Client: How does an antibody grip a site that mixes acids, histidines and greasy side chains, largely on loops and strands? My target is a DUF551 domain-containing protein from Morganella morganii.

Target sequence: MNTNMVRLRKDTAPGRPEFAADCRTRHRQKEMKMEWIKCSEKMPEDRSGVLLWDADIEEVISGHYSHKTQLFYHHGHLIENEITHWCMPPQPPDGG

Starting antibody Fv: VH: EVKLHQSGAELVNPGASVKISCKAPGYISKKLVIEWVKQRPGHGLEWIGEILIAFGETNYNEKFKDKATFTADTSSNTAYMQLSSLTSDDSAVYYCAKNTARYWGQGTTVTVSS VL: DIELTQSPSSMYASLGERVTITCKASQDISRSLNWFQQKPGKSPKTLIYHSKRLQDGVPSRFSGSGSGQDYSLIISSLEFEDMGIYYCLQFYSIPFTFGGGTKLELK

Computed backbone of the complex, before any changes:
């Protein structure tokens, strides 16, 4: 069931970004899988940089969660749209 | 149906301050962000900054951080912008907007005279 | 700051003509762009949000497209009431910035 790239879907998994380095998973037995986490099940650590599924525009955006406000932010401004899923971004590439 | 109501036009002296209000009708929301925008004839539109009303969190355009101060009254769903040390360059129409500038107020004209 | 360059700065068009207005960003803004119209003495009226989404109450002859740095507002068949100034706005990062405007006049 592993994929070669992060795959995002509205119905079965978070949506699918184009070819961004998002939470999409890829086929084959590559490295660690990344999985979308439902906000209804678990929220990110406070101010941790994460990838977010914006359900209103059906896109992946970067941002963080504030435990103080219980809201999501992108580059310091509030994300007003509904964020339903998040995941940790991939580790930096080796040697880069 | 979502209408932002701004306070009326202001005629003020140089060096004074003015405070403009922007009331969002309807339910009080923890997600309500009010944007402030300046428009002068021939100078286009400039984003001054924003306030998340429920928490008082602000972001300022660096250009305006020494000119504008945002406050809010959560109980009335109202944002305020105070402009200080007024000069003729501050004469403009000031708009508030919400939902990432999708819904706009009617504008407040500030005229700085002597 | 992200710069938005609108083209053309002004134009004349005939009733029924297809009109295209462009907005180019100085960097990728991930479709975080709104289009609005302003008539003289009036407040802005949003037409398109998030690059391609039609605002409620706006006629379907208005549409938006684009991604990355390049965005367009399209009026499929110009009507008299469409005269005014059109602006783009990016909200990808603070400070939010506006295009210089495109004045649309009847030929």
């Amino acid at each position: 069931m592993n994929t070669n790239m992060v795959r995002l879907r509205k119905d079965t998994a978070p949506g699918r970004p184009e070819f961004a380095a998002d939470c999409r998973t890829r086929h084959r037995q590559k490295e660690m899988k990344m999985e979308w986490i439902k906000c209804s099940e678990k929220m990110p650590e406070d101010r941790s940089g994460v990838l977010l599924w914006d359900a209103d525009i059906e896109e992946v955006i970067s941002g963080h969660y504030s435990h103080k406000t219980q809201l999501f932010y992108h580059h310091g401004h509030l994300i007003e749209n509904e964020i339903t899923h998040w995941c940790m971004p991939p580790q930096p590439p080796d040697g880069g | 149906e979502v209408k932002l109501h701004q306070s009326g036009a202001e005629l003020v002296n140089p060096g004074a301050s003015v405070k403009i209000s922007c009331k969002a009708p309807g339910y009080i929301s923890k997600k309500l962000v009010i944007e402030w925008v300046k428009q002068r004839p021939g100078h286009g539109l400039e984003w001054i900054g924003e306030i998340l009303i429920a928490f008082g969190e602000t972001n300022y355009n660096e250009k305006f951080k020494d000119k504008a101060t945002f406050t809010a009254d959560t109980s009335s769903n109202t944002a305020y912008m105070q402009l200080s040390s007024l000069t003729s360059d501050d004469s403009a129409v000031y708009y508030c907007a919400k939902n990432t500038a999708r819904y706009w107020g009617q504008g407040t004209t500030v005229t700085v005279s002597s | 700051d992200i710069e938005l360059t609108q083209s053309p700065s002004s134009m004349y068009a005939s009733l029924g003509e297809r009109v295209t207005i462009t907005c180019k960003a100085s960097q990728d803004i991930s479709r975080s762009l709104n289009w609005f119209q302003q008539k003289p003495g009036k407040s802005p009226k949003t037409l398109i949000y998030h690059s391609k989404r039609l605002q409620d109450g706006v006629p379907s002859r208005f549409s938006g497209s684009g991604s990355g740095q390049d965005y367009s507002l399209i009026i499929s068949s110009l009507e008299f009431e469409d005269m005014g100034i059109y602006y783009c706005l990016q909200f990808y990062s603070i400070p939010f910035t506006f295009g210089g405007g495109t004045k649309l006049e009847l030929k």

Consultant: It must cover the greasy groups while giving buried polar ones partners. All structures and outcomes here are computed, with no experimental check. Numbering runs sequentially along each chain; antibody residues are marked VH or VL, and the rest are the target's.

Client: The first trial puts methionine in place of VH Phe55, serine in place of VH Asn59 and phenylalanine in place of VL Ser30.

Consultant: The predicted effect is negative. In CDR-H2, VH Phe55 rests on the target's Thr69 and Leu71, and VH Asn59 hydrogen-bonds to the Gly76 backbone, which serine may not reach. VL Ser30 has no lasting contact. The variant cannot be placed reliably, so the cause is uncertain.

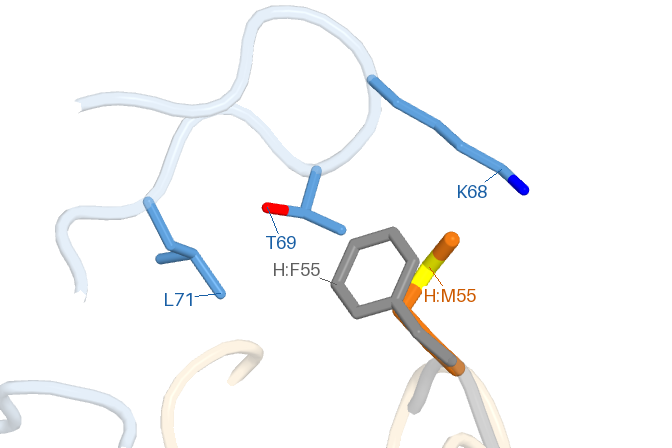
Methionine in place of VH Phe55 near Lys68, Thr69 and Leu71, with old side chains gray, new ones orange and target residues blue. The close-ups each come from a single predicted structure, whose polar contacts are dashed; a bond that most other predictions lack is treated as absent in the text.

Client: What about glutamine in place of VH Asn99, serine in place of VH Thr100 and alanine in place of VL Ile94?

Consultant: That is a poorer predicted binder. The original CDR-H3 pair meets Glu80, VH Thr100 through a backbone hydrogen bond, while VL Ile94 in CDR-L3 leans on His77. No dependable complex emerges to show what changes.

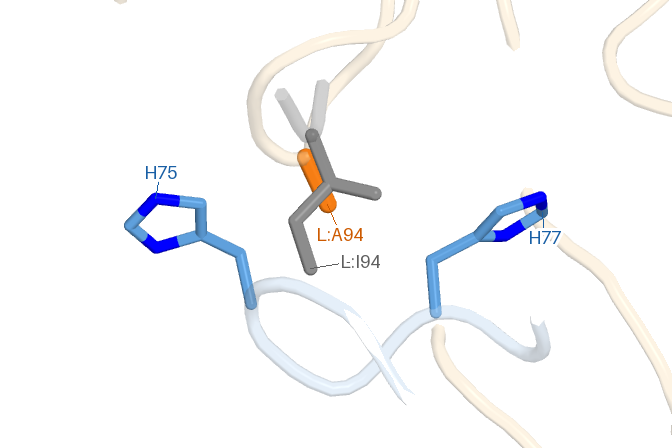
Alanine in place of VL Ile94, beside His75 and His77.

Client: Next come tyrosine in place of VH Leu32, isoleucine in place of VH Val33, tyrosine in place of VH Phe55 and leucine in place of VL Arg53.

Consultant: This is expected to be a much weaker binder, with no clear binding geometry. In CDR-H1, VH Leu32 grazes Glu80 and VH Val33 sits against Leu78, so extra bulk may crowd them. Leucine also lacks the donors VL Arg53 offers the Ile57 backbone.

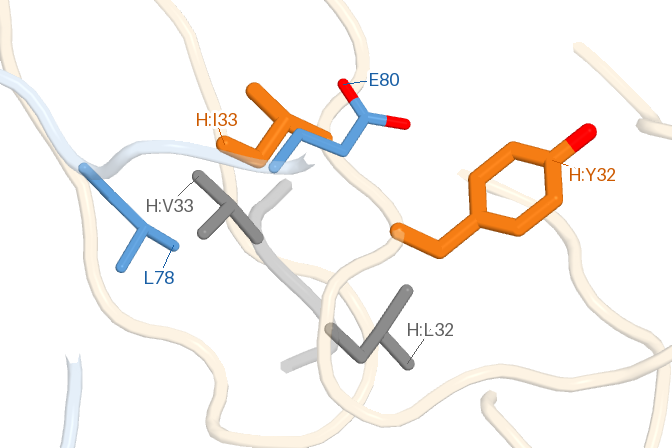
Isoleucine in place of VH Val33 and tyrosine in place of VH Leu32, near Leu78 and Glu80.

Client: And glutamate in place of VL Ser30, histidine in place of VL Arg53 and aspartate in place of VL Tyr92?

Consultant: It is predicted to bind more tightly, and becomes the working design. VL Glu30 in CDR-L1 gains a hydrogen bond to Ser62. VL His53 in CDR-L2 trades the Ile57 backbone bond for one to Glu59. Where tyrosine bonded to His74 through its backbone, VL Asp92 bonds to both His74 and His75; a carboxylate suits histidine donors. The antibody also shifts, pairing VH Lys98 with Glu80, so credit is shared.

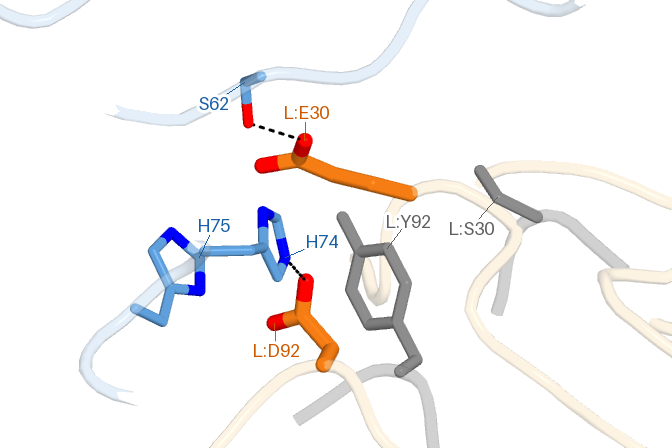
Aspartate in place of VL Tyr92 and glutamate in place of VL Ser30, with Ser62, His74 and His75.

Client: From there, try asparagine in place of VL His53, lysine in place of VL Phe91 and serine in place of VL Asp92.

Consultant: The predicted effect is strongly negative. VL Asn53 loses Glu59, VL Lys91 loses a backbone bond to His77, and VL Ser92 holds neither His74 nor His75. The antibody moves and the Glu80 salt bridge breaks, suggesting these contacts support one another.

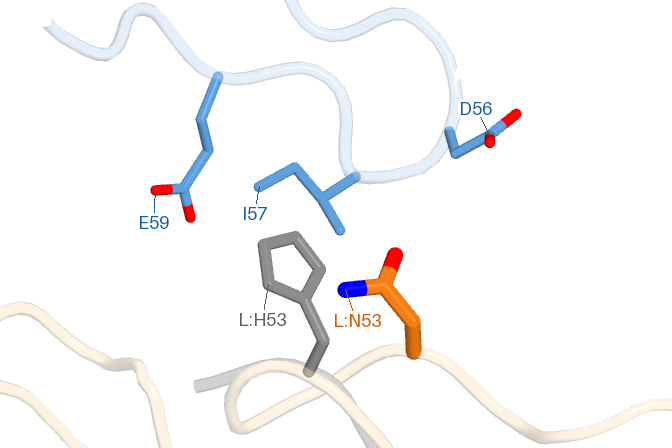
Asparagine in place of VL His53, near Asp56, Ile57 and Glu59.

Client: How about arginine in place of VH Thr100 and serine in place of VL Pro95?

Consultant: Predicted binding is about the same, so neither is kept. Both new side chains only brush the histidine loop. His77 gains VH Trp47, VH Glu50 and the VL Ser93 backbone as partners but loses VL Phe91, with no evident net benefit.

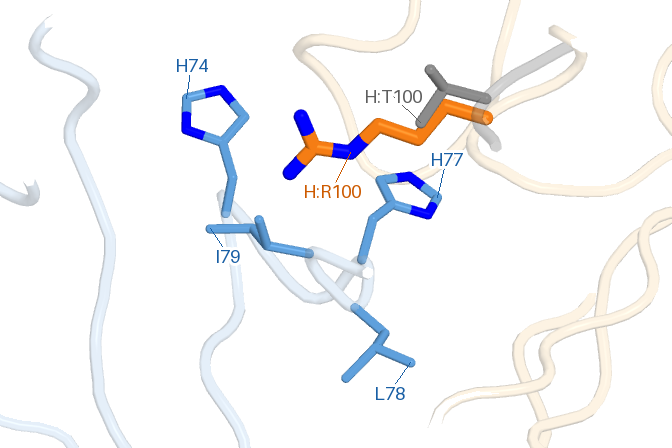
Arginine in place of VH Thr100, with His74, His77, Leu78 and Ile79.

Client: Then glycine in place of VH Thr100, leucine in place of VL Tyr49, tryptophan in place of VL Phe91 and alanine in place of VL Ser93?

Consultant: That is a far poorer predicted binder. VL Trp91 reaches Thr3, His74 and His77, but the framework's VL Leu49 lets go of Ile57, and the shifted antibody loses the Glu80 salt bridge. Glycine and alanine contribute little contact. The larger ring apparently cannot offset the losses.

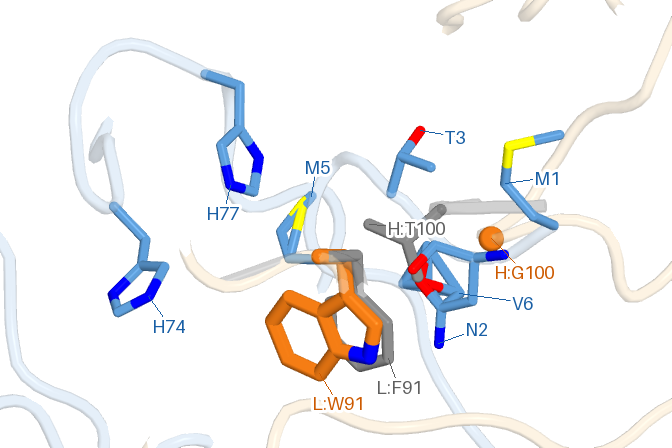
Tryptophan in place of VL Phe91 and glycine in place of VH Thr100 near Thr3, His74 and His77, the old binder overlaid on the new pose.

Client: Consider glutamine in place of VH Asn99, serine in place of VL Glu30, threonine in place of VL Ser93 and leucine in place of VL Ile94.

Consultant: The predicted effect is neutral, and the working design stands. VH Gln99 bonds to Glu80 through its backbone, VL Leu94 moves from His77 to Gly76, and VL Thr93 still skims His75. The Ser62 bond and Glu80 salt bridge vanish, so neither seems indispensable, though a new VH Glu50 bond to His77 may compensate.

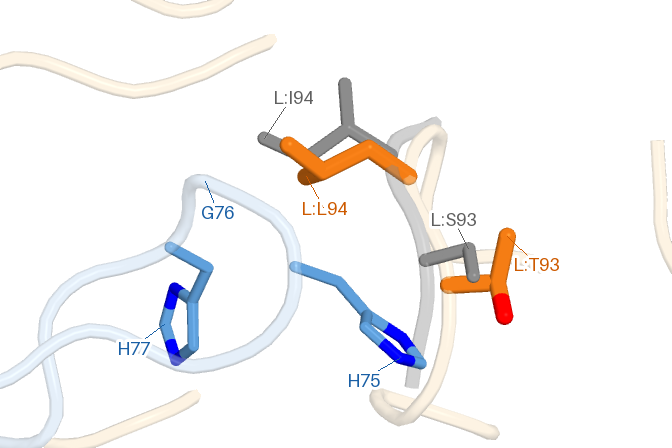
Leucine in place of VL Ile94 and threonine in place of VL Ser93, beside His75, Gly76 and His77.

Client: What of alanine in place of VL Ile94 with serine in place of VL Pro95?

Consultant: This is expected to be a stronger binder, and both mutations carry forward. VL Ala94 swaps side-chain packing for a backbone hydrogen bond to His77, which VH Trp47 and VH Glu50 also engage. A smaller side chain in a looser loop may let His77 settle between the chains. Each mutation appeared earlier without a gain, so context seems to matter.

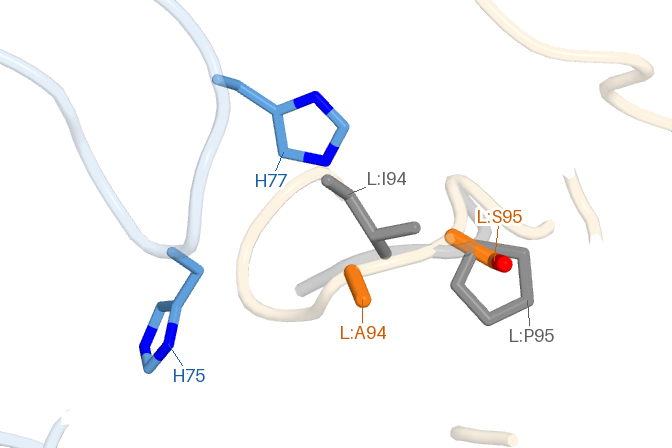
Alanine in place of VL Ile94 and serine in place of VL Pro95 near His75 and His77, the old binder overlaid on the new pose.

Client: Now serine in place of VH Phe55, aspartate in place of VH Asn59, serine in place of VL Asp28 and alanine in place of VL Ser93.

Consultant: It is predicted to bind more weakly. VH Ser55 leaves Thr69, and VH Asp59 loses Gly76, plausibly because a carboxylate cannot donate to a backbone carbonyl. VL Ala93 keeps its backbone bond to His77, and VL Asp28 had only a glancing contact, making CDR-H2 the likelier cause.

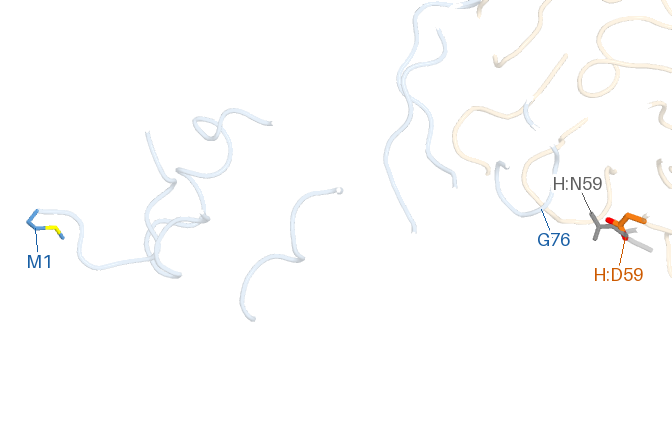
Aspartate in place of VH Asn59, with Met1 and Gly76.

Client: And tryptophan in place of VL Arg31 with histidine in place of VL Ser93?

Consultant: The predicted effect is negative. Uncharged tryptophan forfeits the salt bridge to Glu59, and VL His93 turns from His77 to His75. VL Lys52 takes over Glu59, but the shift costs VH Lys31 its Leu78 packing and its bond to Glu80.

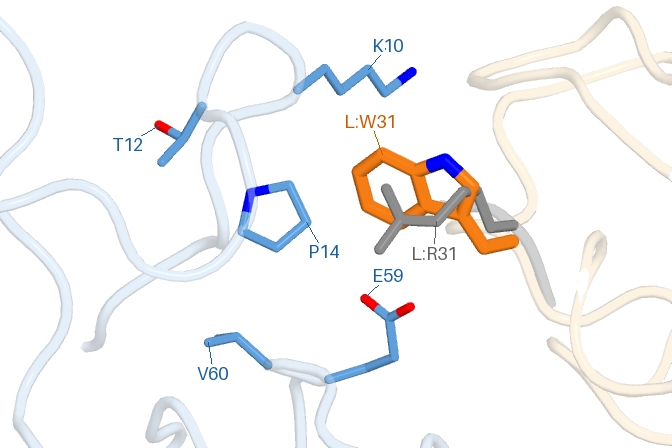
Tryptophan in place of VL Arg31, near Lys10, Glu59 and Val60.

Client: Suppose we put valine in place of VH Lys31, isoleucine in place of VL Gln27, asparagine in place of VL His53 and valine in place of VL Phe96.

Consultant: Expect a much weaker binder, with no trustworthy placement. VH Lys31 spans Leu71, Leu78 and Glu80, and VL Phe96 lies against His77; valine is probably too short for either job. VL His53's bond to Glu59 is also at stake, whereas VL Gln27 has no regular partner.

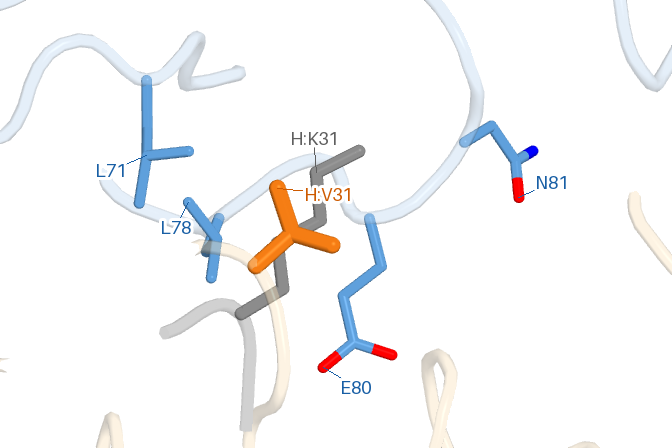
Valine in place of VH Lys31, with Leu71, Leu78, Glu80 and Asn81.

Client: Next are aspartate in place of VH Ile28, proline in place of VH Ile53, arginine in place of VH Thr100 and leucine in place of VH Ala101.

Consultant: This is a better predicted binder and the new working design. VH Arg100 lies against His77 and hydrogen-bonds to the His77 and Leu78 backbone, where threonine had no stable contact. The others make no lasting contact but may shape the loops, as VH Leu52 gains Leu78 and VH Phe55 regains Leu71. Arginine brought no gain earlier, so it may depend on these surroundings.

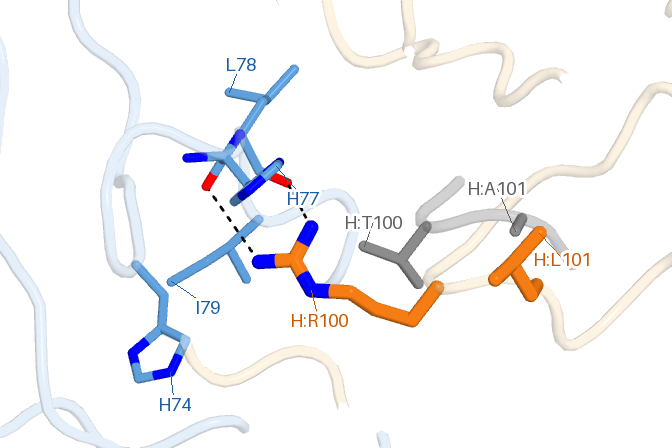
Arginine in place of VH Thr100 and leucine in place of VH Ala101, with His74, His77, Leu78 and Ile79.

Client: What about threonine in place of VH Lys98, tyrosine in place of VH Arg100, phenylalanine in place of VH Arg102 and valine in place of VL His53?

Consultant: It is predicted to bind far more weakly. VH Tyr100 preserves arginine's contacts and VH Phe102 finds Met5, but VH Thr98 abandons Glu80 and VL Val53 abandons Glu59. Taking partners from both acids probably does the damage.

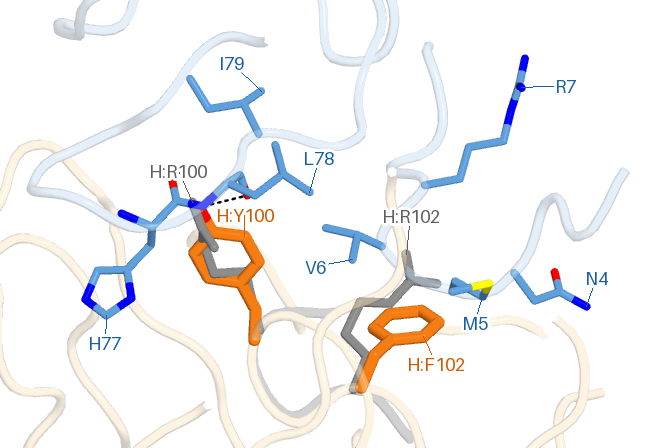
Tyrosine in place of VH Arg100 and phenylalanine in place of VH Arg102 near Met5, His77 and Leu78, the old binder overlaid on the new pose.

Client: And tyrosine in place of VH Asn99, glutamine in place of VL Arg31 and isoleucine in place of VL Ser93?

Consultant: The predicted effect is sharply negative. VH Tyr99 merely rests on Glu80, where asparagine bonded to Glu80 and Asn81. Neutral VL Gln31 hardly reaches Glu59, and VL Ile93 trades its His77 bond for packing on His75. Packing seems a poor substitute for these polar links.

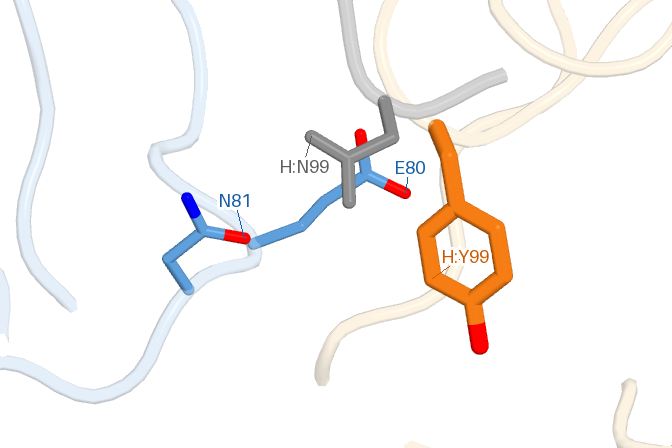
Tyrosine in place of VH Asn99, beside Glu80 and Asn81.

Client: How about alanine in place of VH Arg100 and tyrosine in place of VL Asp92?

Consultant: That is expected to be a weaker binder. VH Ala100 loses His77 and Leu78. VL Tyr92 keeps its backbone bond to His75 and packs there, but drops His74. Either reversal of an earlier gain could be responsible.

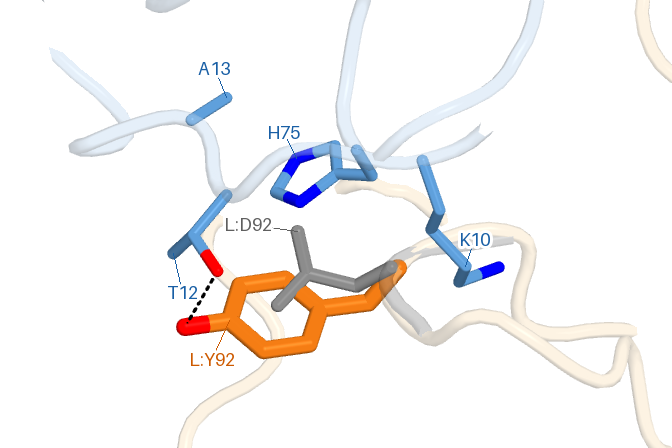
Tyrosine in place of VL Asp92 near Lys10, Thr12 and His75, the old binder overlaid on the new pose.

Client: And histidine in place of VH Val33 with histidine in place of VL Phe96?

Consultant: It is a much poorer predicted binder, and its position on the target is unresolved. VH Val33 nestles against Leu78 and Glu80, and VL Phe96 against His77. Polar rings may be costly to bury there.

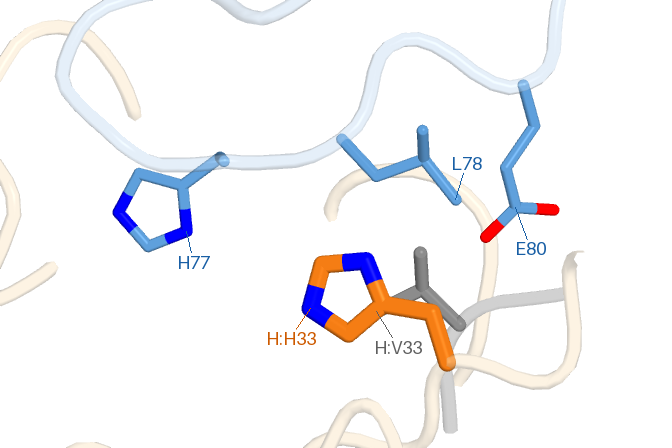
Histidine in place of VH Val33, with His77, Leu78 and Glu80.

Client: Which design comes out best overall?

Consultant: The working design that acquired VH Arg100 alongside VH Asp28, Pro53 and Leu101, keeping VL Glu30, His53, Asp92, Ala94 and Ser95. It is predicted to bind far more tightly than the start, with a confidently modelled interface.

Final sequence: VH: EVKLHQSGAELVNPGASVKISCKAPGYDSKKLVIEWVKQRPGHGLEWIGEILPAFGETNYNEKFKDKATFTADTSSNTAYMQLSSLTSDDSAVYYCAKNRLRYWGQGTTVTVSS VL: DIELTQSPSSMYASLGERVTITCKASQDIERSLNWFQQKPGKSPKTLIYHSKHLQDGVPSRFSGSGSGQDYSLIISSLEFEDMGIYYCLQFDSASFTFGGGTKLELK

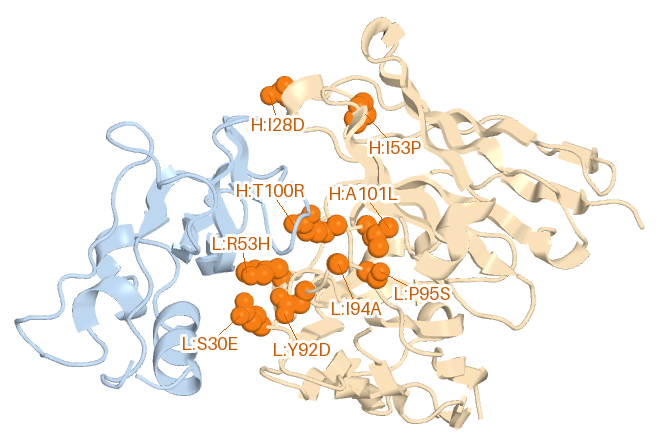
The final complex, with the target pale blue, the binder pale orange and mutated side chains as orange spheres.

Client: So what does this target want?

Consultant: The predictions favor enclosing His77 with aromatic VH Trp47 and VL Phe96, acidic VH Glu50, a long side chain such as VH Arg100, and backbone bonds from small residues at VL 93 and 94. Nearby, VL Asp92 suits His74 and His75, and VH Asn59 suits the Gly76 backbone.

They favor positive or hydrogen-bonding partners for the acids: VL Arg31 and VL His53 for Glu59, VH Lys98 and VH Asn99 around Glu80. Nonpolar surfaces should cover the greasy patches: VH Val33 and VH Leu52 on Leu78, VH Phe55 and the stem of VH Lys31 on Leu71, and VL Tyr49 on Ile57.

Avoid stripping the acids of partners, trading hydrogen bonds for bulk, or making the packing residues smaller or more polar. Since mutations always came in groups, each single-position preference remains an inference.